Scientist: Which surface of the target does this nanobody cover? The target is a polymerase nucleotidyl transferase domain-containing protein from Sulfolobaceae: MGKGKSAIESQIRMLKLAKEIVEEVASSFPNLEEVYIFGSRARGDYLDTSDIDILFVFKGIKEMNVFDRMYMVSRFIRGNVDYIVLDEGEKDRVKDKVLFWKREKGFVLL

The starting nanobody is: EVQLLESGGGEVQPGGSLRLSCAASGFTLSRDPMSWYRQAPGKQREWVSIISRRGYTDYAESVKGRFTISRDNAKNTLYLQMSSLRAEDTAVYYCARLPLGAGGPPLGSDFAYWGQGTLVTVKP

Folding the sequences together gives this model.
């Protein structure tokens, strides 16, 4: 990562925020299985002001529409975060992602 | 103050098209997920479409392939392009903001950030 000090500090701050959000969501939903970071911050071509993009992967939500999925997570979302909520069978619809948290392992992008 | 103003409704023949607009003020529309809902007389409010902060879109099965959600960030305006309209599409259409964070949507009530709606009538 050929970033300056400001960009490195931005990434640390945004990953700390993502961790806090994931802890809250995981505590509220036993069927959260995996969380990924994706987009520019996963690729490393982000700006200081870029959102952090978070993919929440749940078990057993295939039949839920997109709005209901986003709704159940929405109260935990704060800051410059964008997010997508997918069923475990759908996760490969998002490319350029890095595993961040997994139910039985905890945080892995640390 | 957050305000949403829907417009563009009217009467159309079956198979016709309409474009609905939702002008937003008091917040930057592209920073929150935005949605269209509709409510036919005597029925419950039904989700129609969503666009996320990134521009990811999705649709209810009943409208897939016929409706397109979009936004113009410069105008702070959300759109719903409707085509191949059917009688069952007759409803008042609302745009809705999905507010994020503490005080996030209780079961349906944060959708009180919608305007008075715009009526779409598809003639028999």
């Amino acid at each position: 990562m050929g970033k300056g000090k400001s960009a490195i500090e931005s990434q640390i701050r945004m990953l700390k925020l993502a961790k806090e959000i994931v802890e809250e969501v995981a505590s509220s939903f036993p069927n959260l299985e995996e969380v990924y970071i994706f987009g520019s911050r996963a690729r490393g071509d982000y700006l200081d002001t870029s959102d952090i993009d978070i993919l929440f992967v749940f078990k057993g939500i295939k039949e839920m529409n997109v709005f209901d999925r986003m709704y159940m997570v929405s109260r935990f979302i704060r800051g410059n975060v964008d997010y997508i909520v997918l069923d475990e069978g759908e996760k490969d619809r998002v490319k350029d992602k890095v595993l961040f948290w997994k139910r039985e392992k905890g945080f892995v992008l640390l | 103050e957050v305000q949403l103003l829907e417009s563009g409704g009217g009467e159309v023949q079956p198979g016709g098209s309409l474009r609905l607009s939702c002008a937003a003020s008091g917040f930057t529309l592209s920073r929150d997920p935005m949605s269209w809902y509709r409510q036919a007389p005597g029925k419950q409010r039904e989700w129609v479409s969503i666009i996320s902060r990134r521009g990811y879109t999705d649709y209810a099965e009943s409208v897939k392939g016929r409706f397109t959600i979009s936004r113009d960030n410069a105008k702070n305006t959300l759109y719903l392009q409707m085509s191949s309209l059917r009688a069952e599409d007759t409803a008042v259409y609302y745009c809705a903001r999905l507010p994020l964070g503490a005080g996030g949507p209780p079961l349906g009530s944060d959708f009180a950030y919608w305007g008075q709606g715009t009526l779409v009538t598809v003639k028999p």

Colleague: It covers a largely hydrophobic helical face, including target Val66, Phe67, Met70 and Tyr71, and an acidic patch formed by Asp51, Asp53 and Asp82. All structures and binding changes here are computed, not observed. Numbering is sequential along each chain, with no antibody scheme, and every replacement is in the binder.

Scientist: Characterise the effect of arginine in place of Leu100 and leucine in place of Pro105.

Colleague: Unfavourable: predicted binding suffers. In CDR3, Leu100 lies against target Ser74, Ile77 and Tyr83, and Pro105 against target Tyr71. Disturbing either might matter, but this design cannot be placed reliably. The start remains the parent sequence, which changes only when a design beats it.

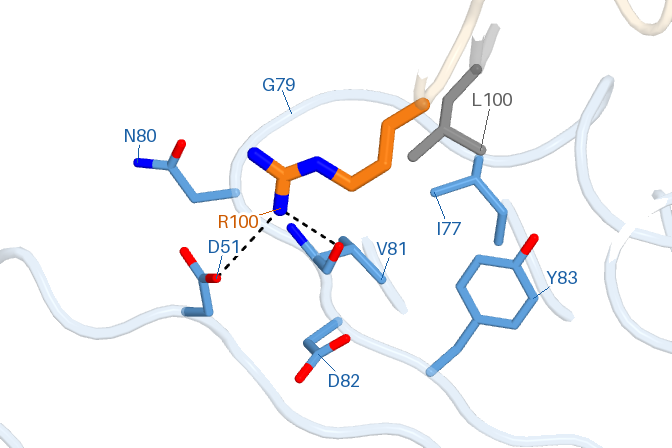
Arginine (orange) in place of Leu100 (gray), with target residues in blue, including Ile77 and Tyr83. Throughout, dashed lines are the polar contacts of just the one model drawn; only those that persist from model to model count as bonds in the text.

Scientist: Do valine in place of Arg53 and serine in place of Leu107 compromise binding?

Colleague: They don't; they strengthen it in the prediction, and both enter the parent sequence. In CDR2, Val53 trades a salt bridge to target Asp51 for packing and a backbone hydrogen bond with target Asp82. That may outweigh the hydrogen bonds lost between binder residues 105–107 and target Tyr71, though neither replacement is isolated.

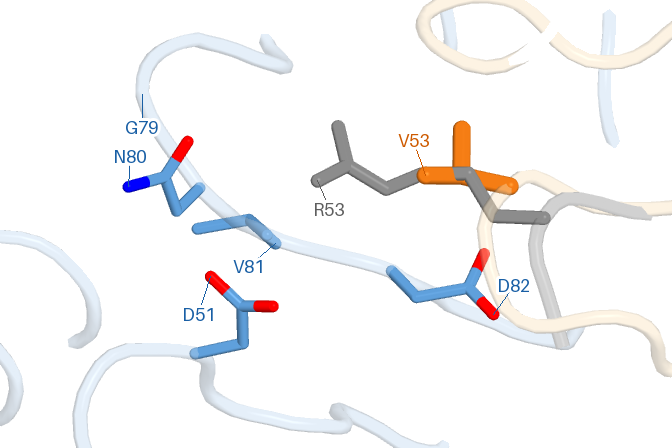
Valine in place of Arg53, with target Asp51 and Asp82.

Scientist: What is the net effect of asparagine in place of Asp58 and arginine in place of Ala102?

Colleague: A net loss in modelled binding. Asp58 rests on target Val66, while Ala102 has no steady partner. With no dependable structure, the cause stays open.

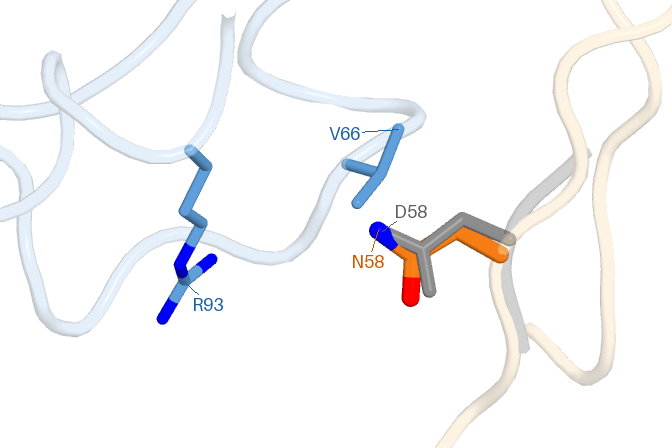
Asparagine in place of Asp58, with target Val66 and Arg93.

Scientist: Does binding improve with glutamine in place of Arg54, glycine in place of Leu100 and isoleucine in place of Pro106?

Colleague: No, it is predicted to decline sharply. The new arrangement is uncertain, but glutamine cannot keep Arg54's salt bridges to target Asp51 and Asp53, and glycine has no side chain to cover target Tyr83. Pro106's packing against target Tyr71 may also suffer.

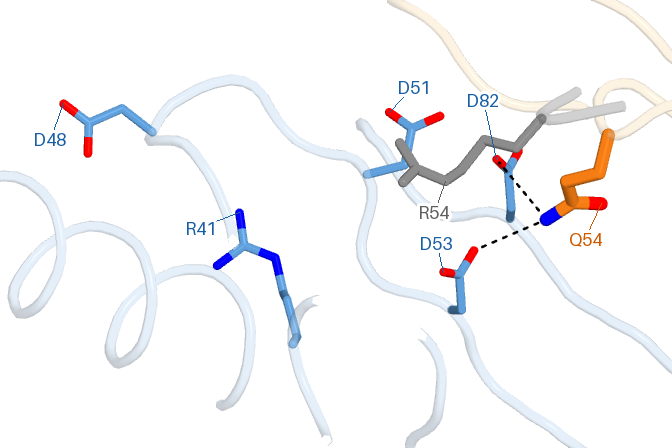
Glutamine in place of Arg54, with target Asp51, Asp53 and Asp82.

Scientist: How is the favourability of binding affected by leucine in place of Asp58 and proline in place of Ala102?

Colleague: It goes up greatly in the prediction, and both carry forward. Leu58 meets target Val66 as aspartate does, but plausibly avoids the cost of holding a charge against a nonpolar group. Pro102 brushes target Arg75 and may stiffen CDR3. Binder Ile50 also gains contact with target Met70.

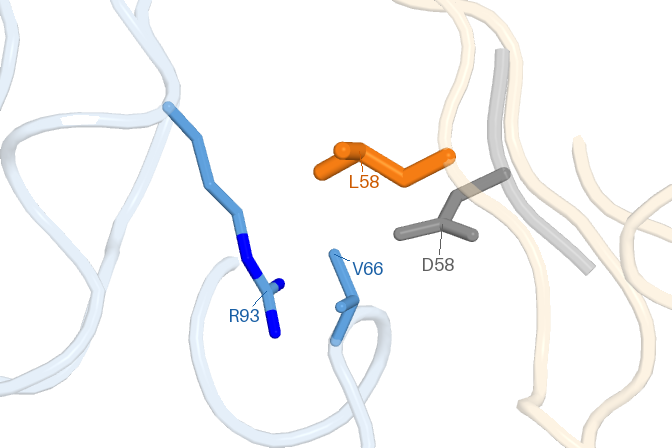
Leucine in place of Asp58, with target Val66 and Arg93.

Scientist: Characterise arginine in place of Val53, phenylalanine in place of Leu98 and serine in place of Pro106.

Colleague: Very unfavourable for computed binding, with no credible placement. Leu98 fits among target Phe67, Met70 and Tyr71, where a ring might be crowded. Changes to Val53's fit against target Asp82, or Pro106's light touch on target Tyr71, could contribute.

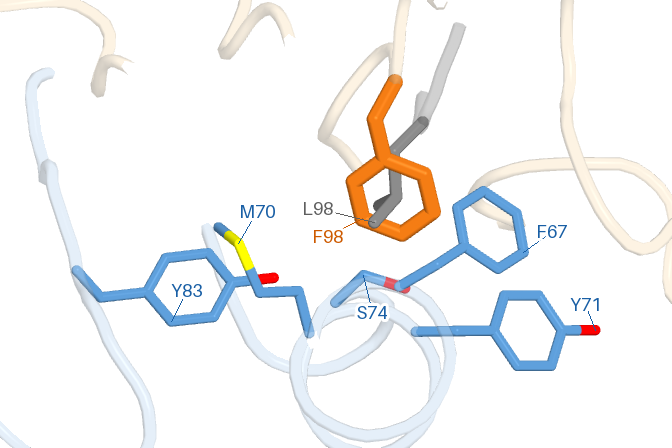
Phenylalanine in place of Leu98, with target Phe67, Met70 and Tyr71.

Scientist: Do serine in place of Pro106 and isoleucine in place of Ser107 compromise binding?

Colleague: Yes, predicted binding is compromised. Both positions only graze target Tyr71 before and after, so contacts don't explain it.

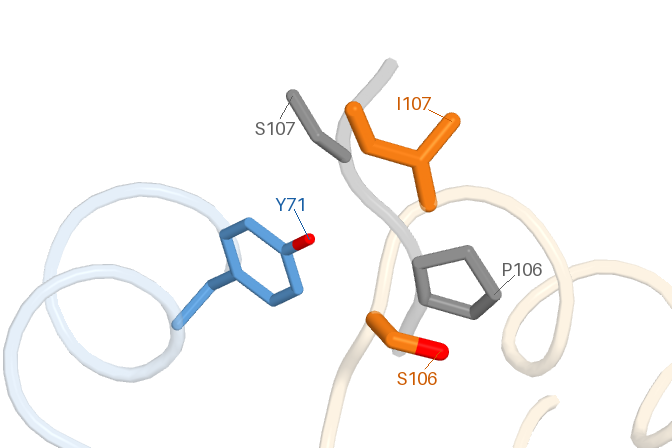
Serine in place of Pro106 and isoleucine in place of Ser107, with target Tyr71.

Scientist: What is the net effect of tryptophan in place of Ile50 and aspartate in place of Leu98?

Colleague: A large predicted loss. Both original side chains sit against target Phe67 and Met70. The new complex is unresolved, but extra bulk and a buried charge probably suit this hydrophobic patch poorly.

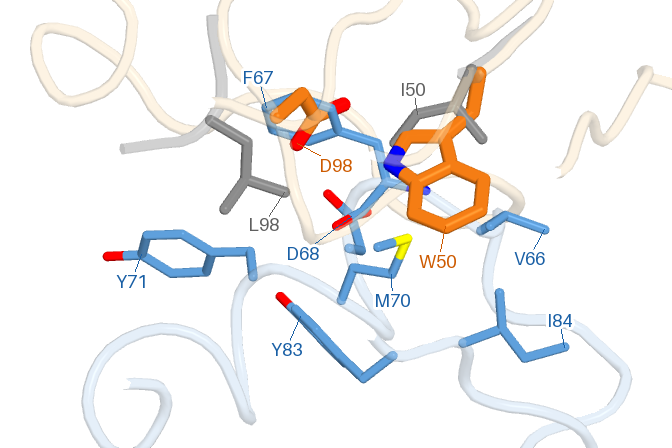
Tryptophan in place of Ile50 and aspartate in place of Leu98, overlaid on the parent's pose, with target Phe67 and Met70.

Scientist: Does binding improve with threonine in place of Ser52, valine in place of Leu100 and valine in place of Gly104?

Colleague: Yes, modelled binding improves, and all three join the parent sequence. Thr52 keeps serine's hydrogen bond to target Asp82 and adds packing on target Met70. Val104 reaches target Tyr71 and Arg75, where glycine has no lasting contact. These additions may offset the smaller Val100, which retains target Ile77 but releases Ser74 and Tyr83.

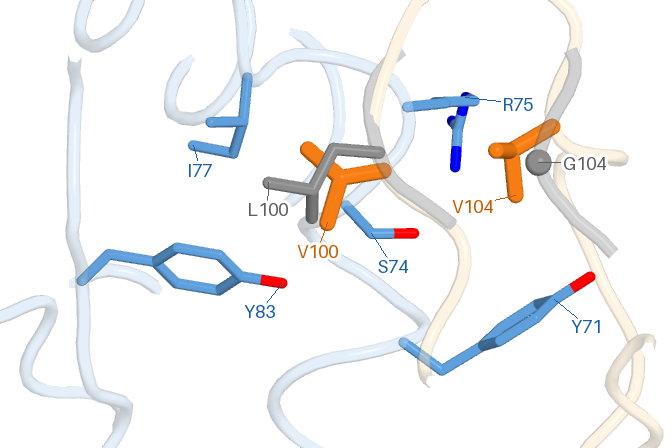
Valines in place of Leu100 and Gly104, with target Tyr71, Arg75 and Ile77.

Scientist: How does favourability respond to alanine in place of Ser35 and lysine in place of Arg54?

Colleague: It drops steeply in the prediction. Lysine keeps arginine's salt bridges, but binder positions 35, 47 and 50 all lose target Phe67, and Leu58 loses target Val66. Preserving charge apparently cannot make up for loosened packing.

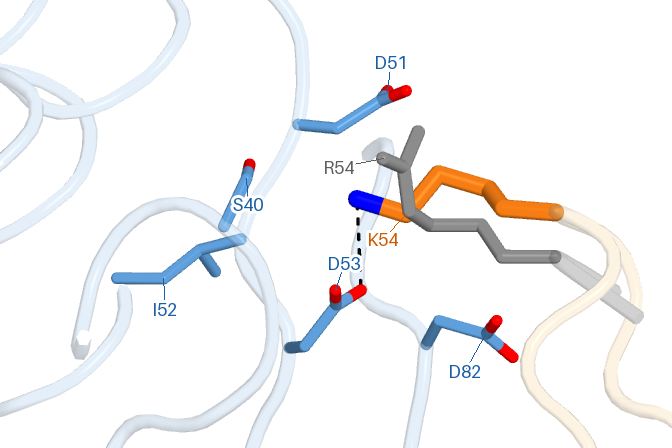
Lysine in place of Arg54, with target Asp51, Asp53 and Asp82.

Scientist: Characterise serine in place of Gly101, glutamine in place of Pro105 and serine in place of Phe111.

Colleague: Predicted binding suffers badly. Position 101 loses its backbone hydrogen bond to target Ser74, and position 105 exchanges one to target Tyr71 for packing. Ser111 loses the ring's contacts with target Phe67 and Tyr71. Other binder residues also leave Phe67, suggesting that this cluster holds together as a unit.

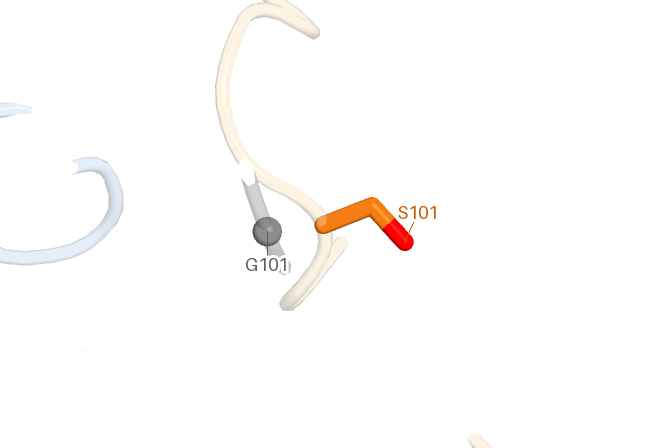
Serine in place of Gly101, with the parent binder overlaid on the new pose and no target residue close enough to draw.

Scientist: Do tyrosine in place of Arg54, leucine in place of Arg97 and methionine in place of Leu98 compromise binding?

Colleague: Yes, severely in the prediction, leaving no trustworthy structure. Tyrosine lacks the charge that pairs Arg54 with the acidic patch. Arg97 only skims target Phe67, whereas Leu98 nestles against it, so altered packing may share the blame.

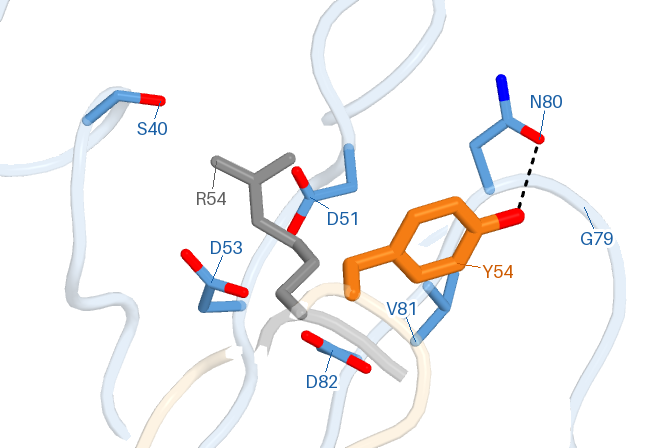
Tyrosine in place of Arg54, with target Asp51, Asp53 and Asp82.

Scientist: What is the net effect of valine in place of Thr52, glycine in place of Ser109 and glutamate in place of Asp110?

Colleague: A net loss in computed binding. Valine matches threonine's shape and still meets target Met70, but lacks the hydroxyl that bonds to target Asp82, a plausible cause. Position 109 also loses a faint contact with target Asp68, while 110 stays unengaged.

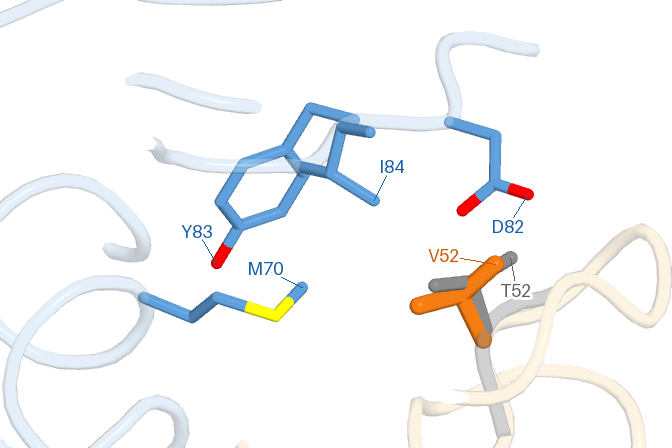
Valine in place of Thr52, with target Met70 and Asp82.

Scientist: Does binding improve with arginine in place of Tyr56 and serine in place of Pro102?

Colleague: No, predicted binding declines greatly. Arg56 swaps tyrosine's hydrogen bond to target Asp53 for salt bridges to Asp53 and Asp82, yet binder Arg54 loses its bridge to target Asp51. The arginines may compete, and serine, still brushing target Arg75, may loosen CDR3.

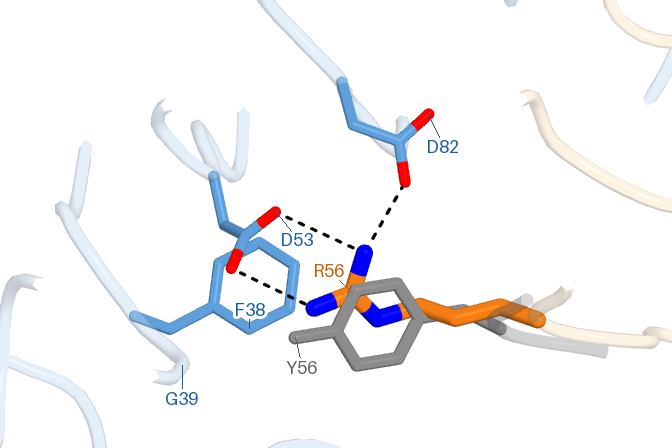
Arginine in place of Tyr56, with target Phe38, Asp53 and Asp82.

Scientist: How is favourability affected by arginine in place of Val53, glycine in place of Val104 and glutamate in place of Ser109?

Colleague: It goes down in the model. Arg53 gains hydrogen bonds and a salt bridge to target Asp51, but binder Arg54 loses its own bridge there. Gly104 gives up target Tyr71 and Arg75, and Glu109 finds no stable partner.

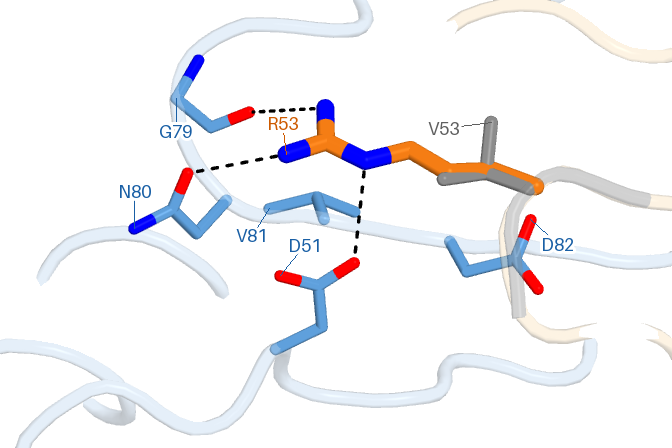
Arginine in place of Val53, with target Asp51, Gly79 and Asn80.

Scientist: Characterise lysine in place of Arg54, alanine in place of Tyr56 and glutamate in place of Val100.

Colleague: Strongly unfavourable for predicted binding, with the geometry unclear. Lysine preserves charge, but alanine removes the ring lying against target Phe38 and Asp53, and glutamate presumably suits target Ile77 less than valine does.

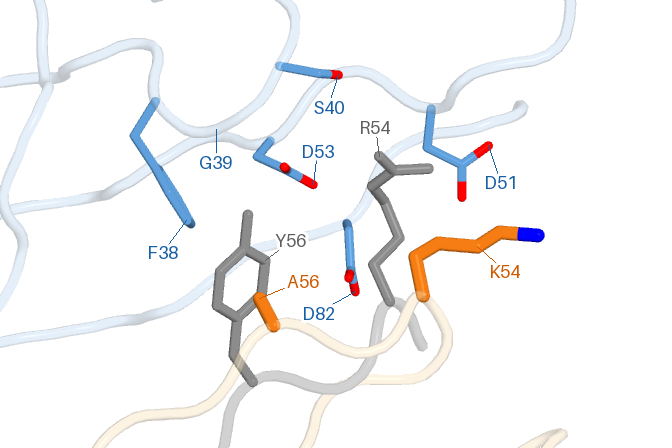
Lysine in place of Arg54 and alanine in place of Tyr56, with target Phe38, Asp51 and Asp53.

Scientist: Do arginine in place of Val53 and glycine in place of Val104 compromise binding when Ser109 stays?

Colleague: Yes, modelled binding weakens without Glu109 too. Arg53 again takes over the bridge to target Asp51 from binder Arg54, and Gly104 merely grazes target Arg75. Either replacement could be responsible.

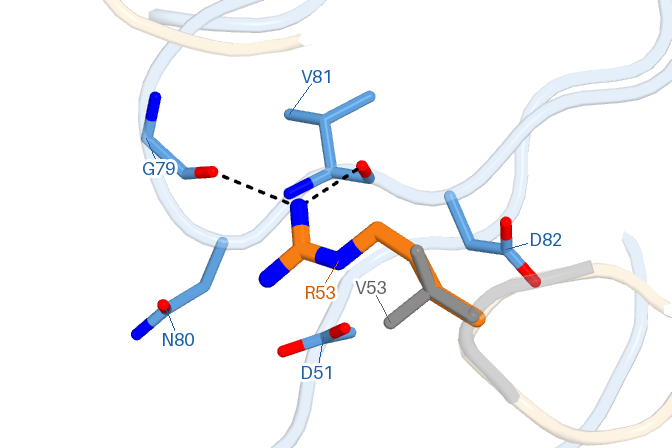
Arginine in place of Val53, with target Asp51, Gly79 and Val81.

Scientist: What is the net effect of isoleucine in place of Thr52, tyrosine in place of Pro99 and phenylalanine in place of Val104?

Colleague: A large predicted loss. Ile52 cannot keep the hydrogen bond to target Asp82, and positions 99 and 104 both let go of the target helix around Tyr71. The binder shifts, perhaps to accommodate the bulk.

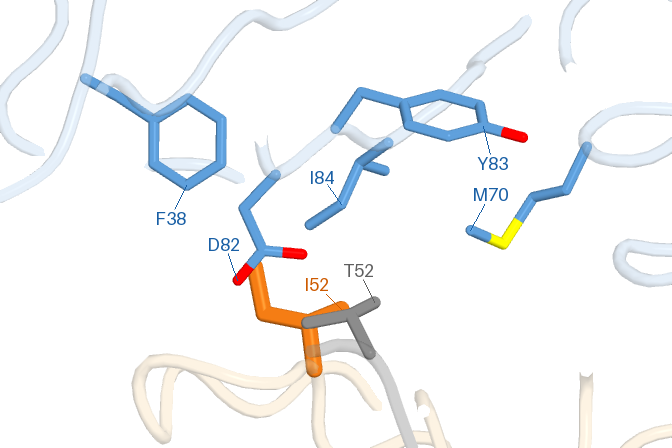
Isoleucine in place of Thr52, with target Phe38, Asp82 and Ile84.

Scientist: Which design ranks highest overall?

Colleague: The one carrying Thr52, Val53, Leu58, Val100, Pro102, Val104 and Ser107, predicted to bind far better than the start: EVQLLESGGGEVQPGGSLRLSCAASGFTLSRDPMSWYRQAPGKQREWVSIITVRGYTLYAESVKGRFTISRDNAKNTLYLQMSSLRAEDTAVYYCARLPVGPGVPPSGSDFAYWGQGTLVTVKP

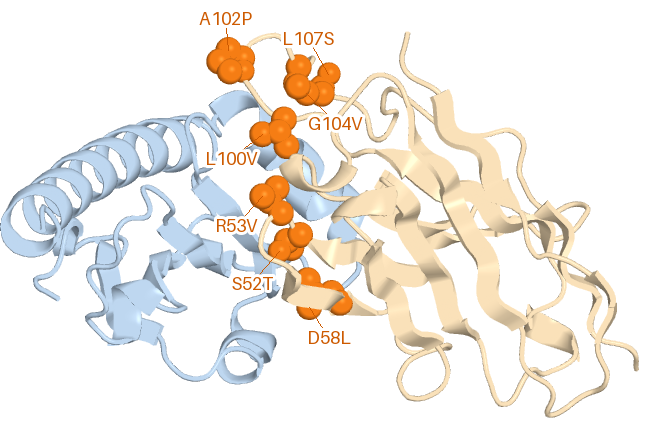
The final complex, target pale blue and binder pale orange, with side chains that differ from the start as orange spheres.

Scientist: What does this target want from a binder?

Colleague: The predictions favour snug hydrophobic cover of target Val66, Phe67 and Met70 by binder Trp47, Ile50, Leu58, Leu98 and Phe111. Further along, they favour modest nonpolar side chains at binder positions 100 and 104, with backbone hydrogen bonds from Pro99 and Gly101 to target Ser74. At the acidic patch, they favour binder Arg54, flanked by Thr52's hydroxyl, a neutral Val53 and Tyr56's ring.

They disfavour designs that add arginines beside Arg54, put charge or large rings at aliphatic packing positions, or uncover target Phe67. Since the replacements come in groups, each single-position preference remains an inference.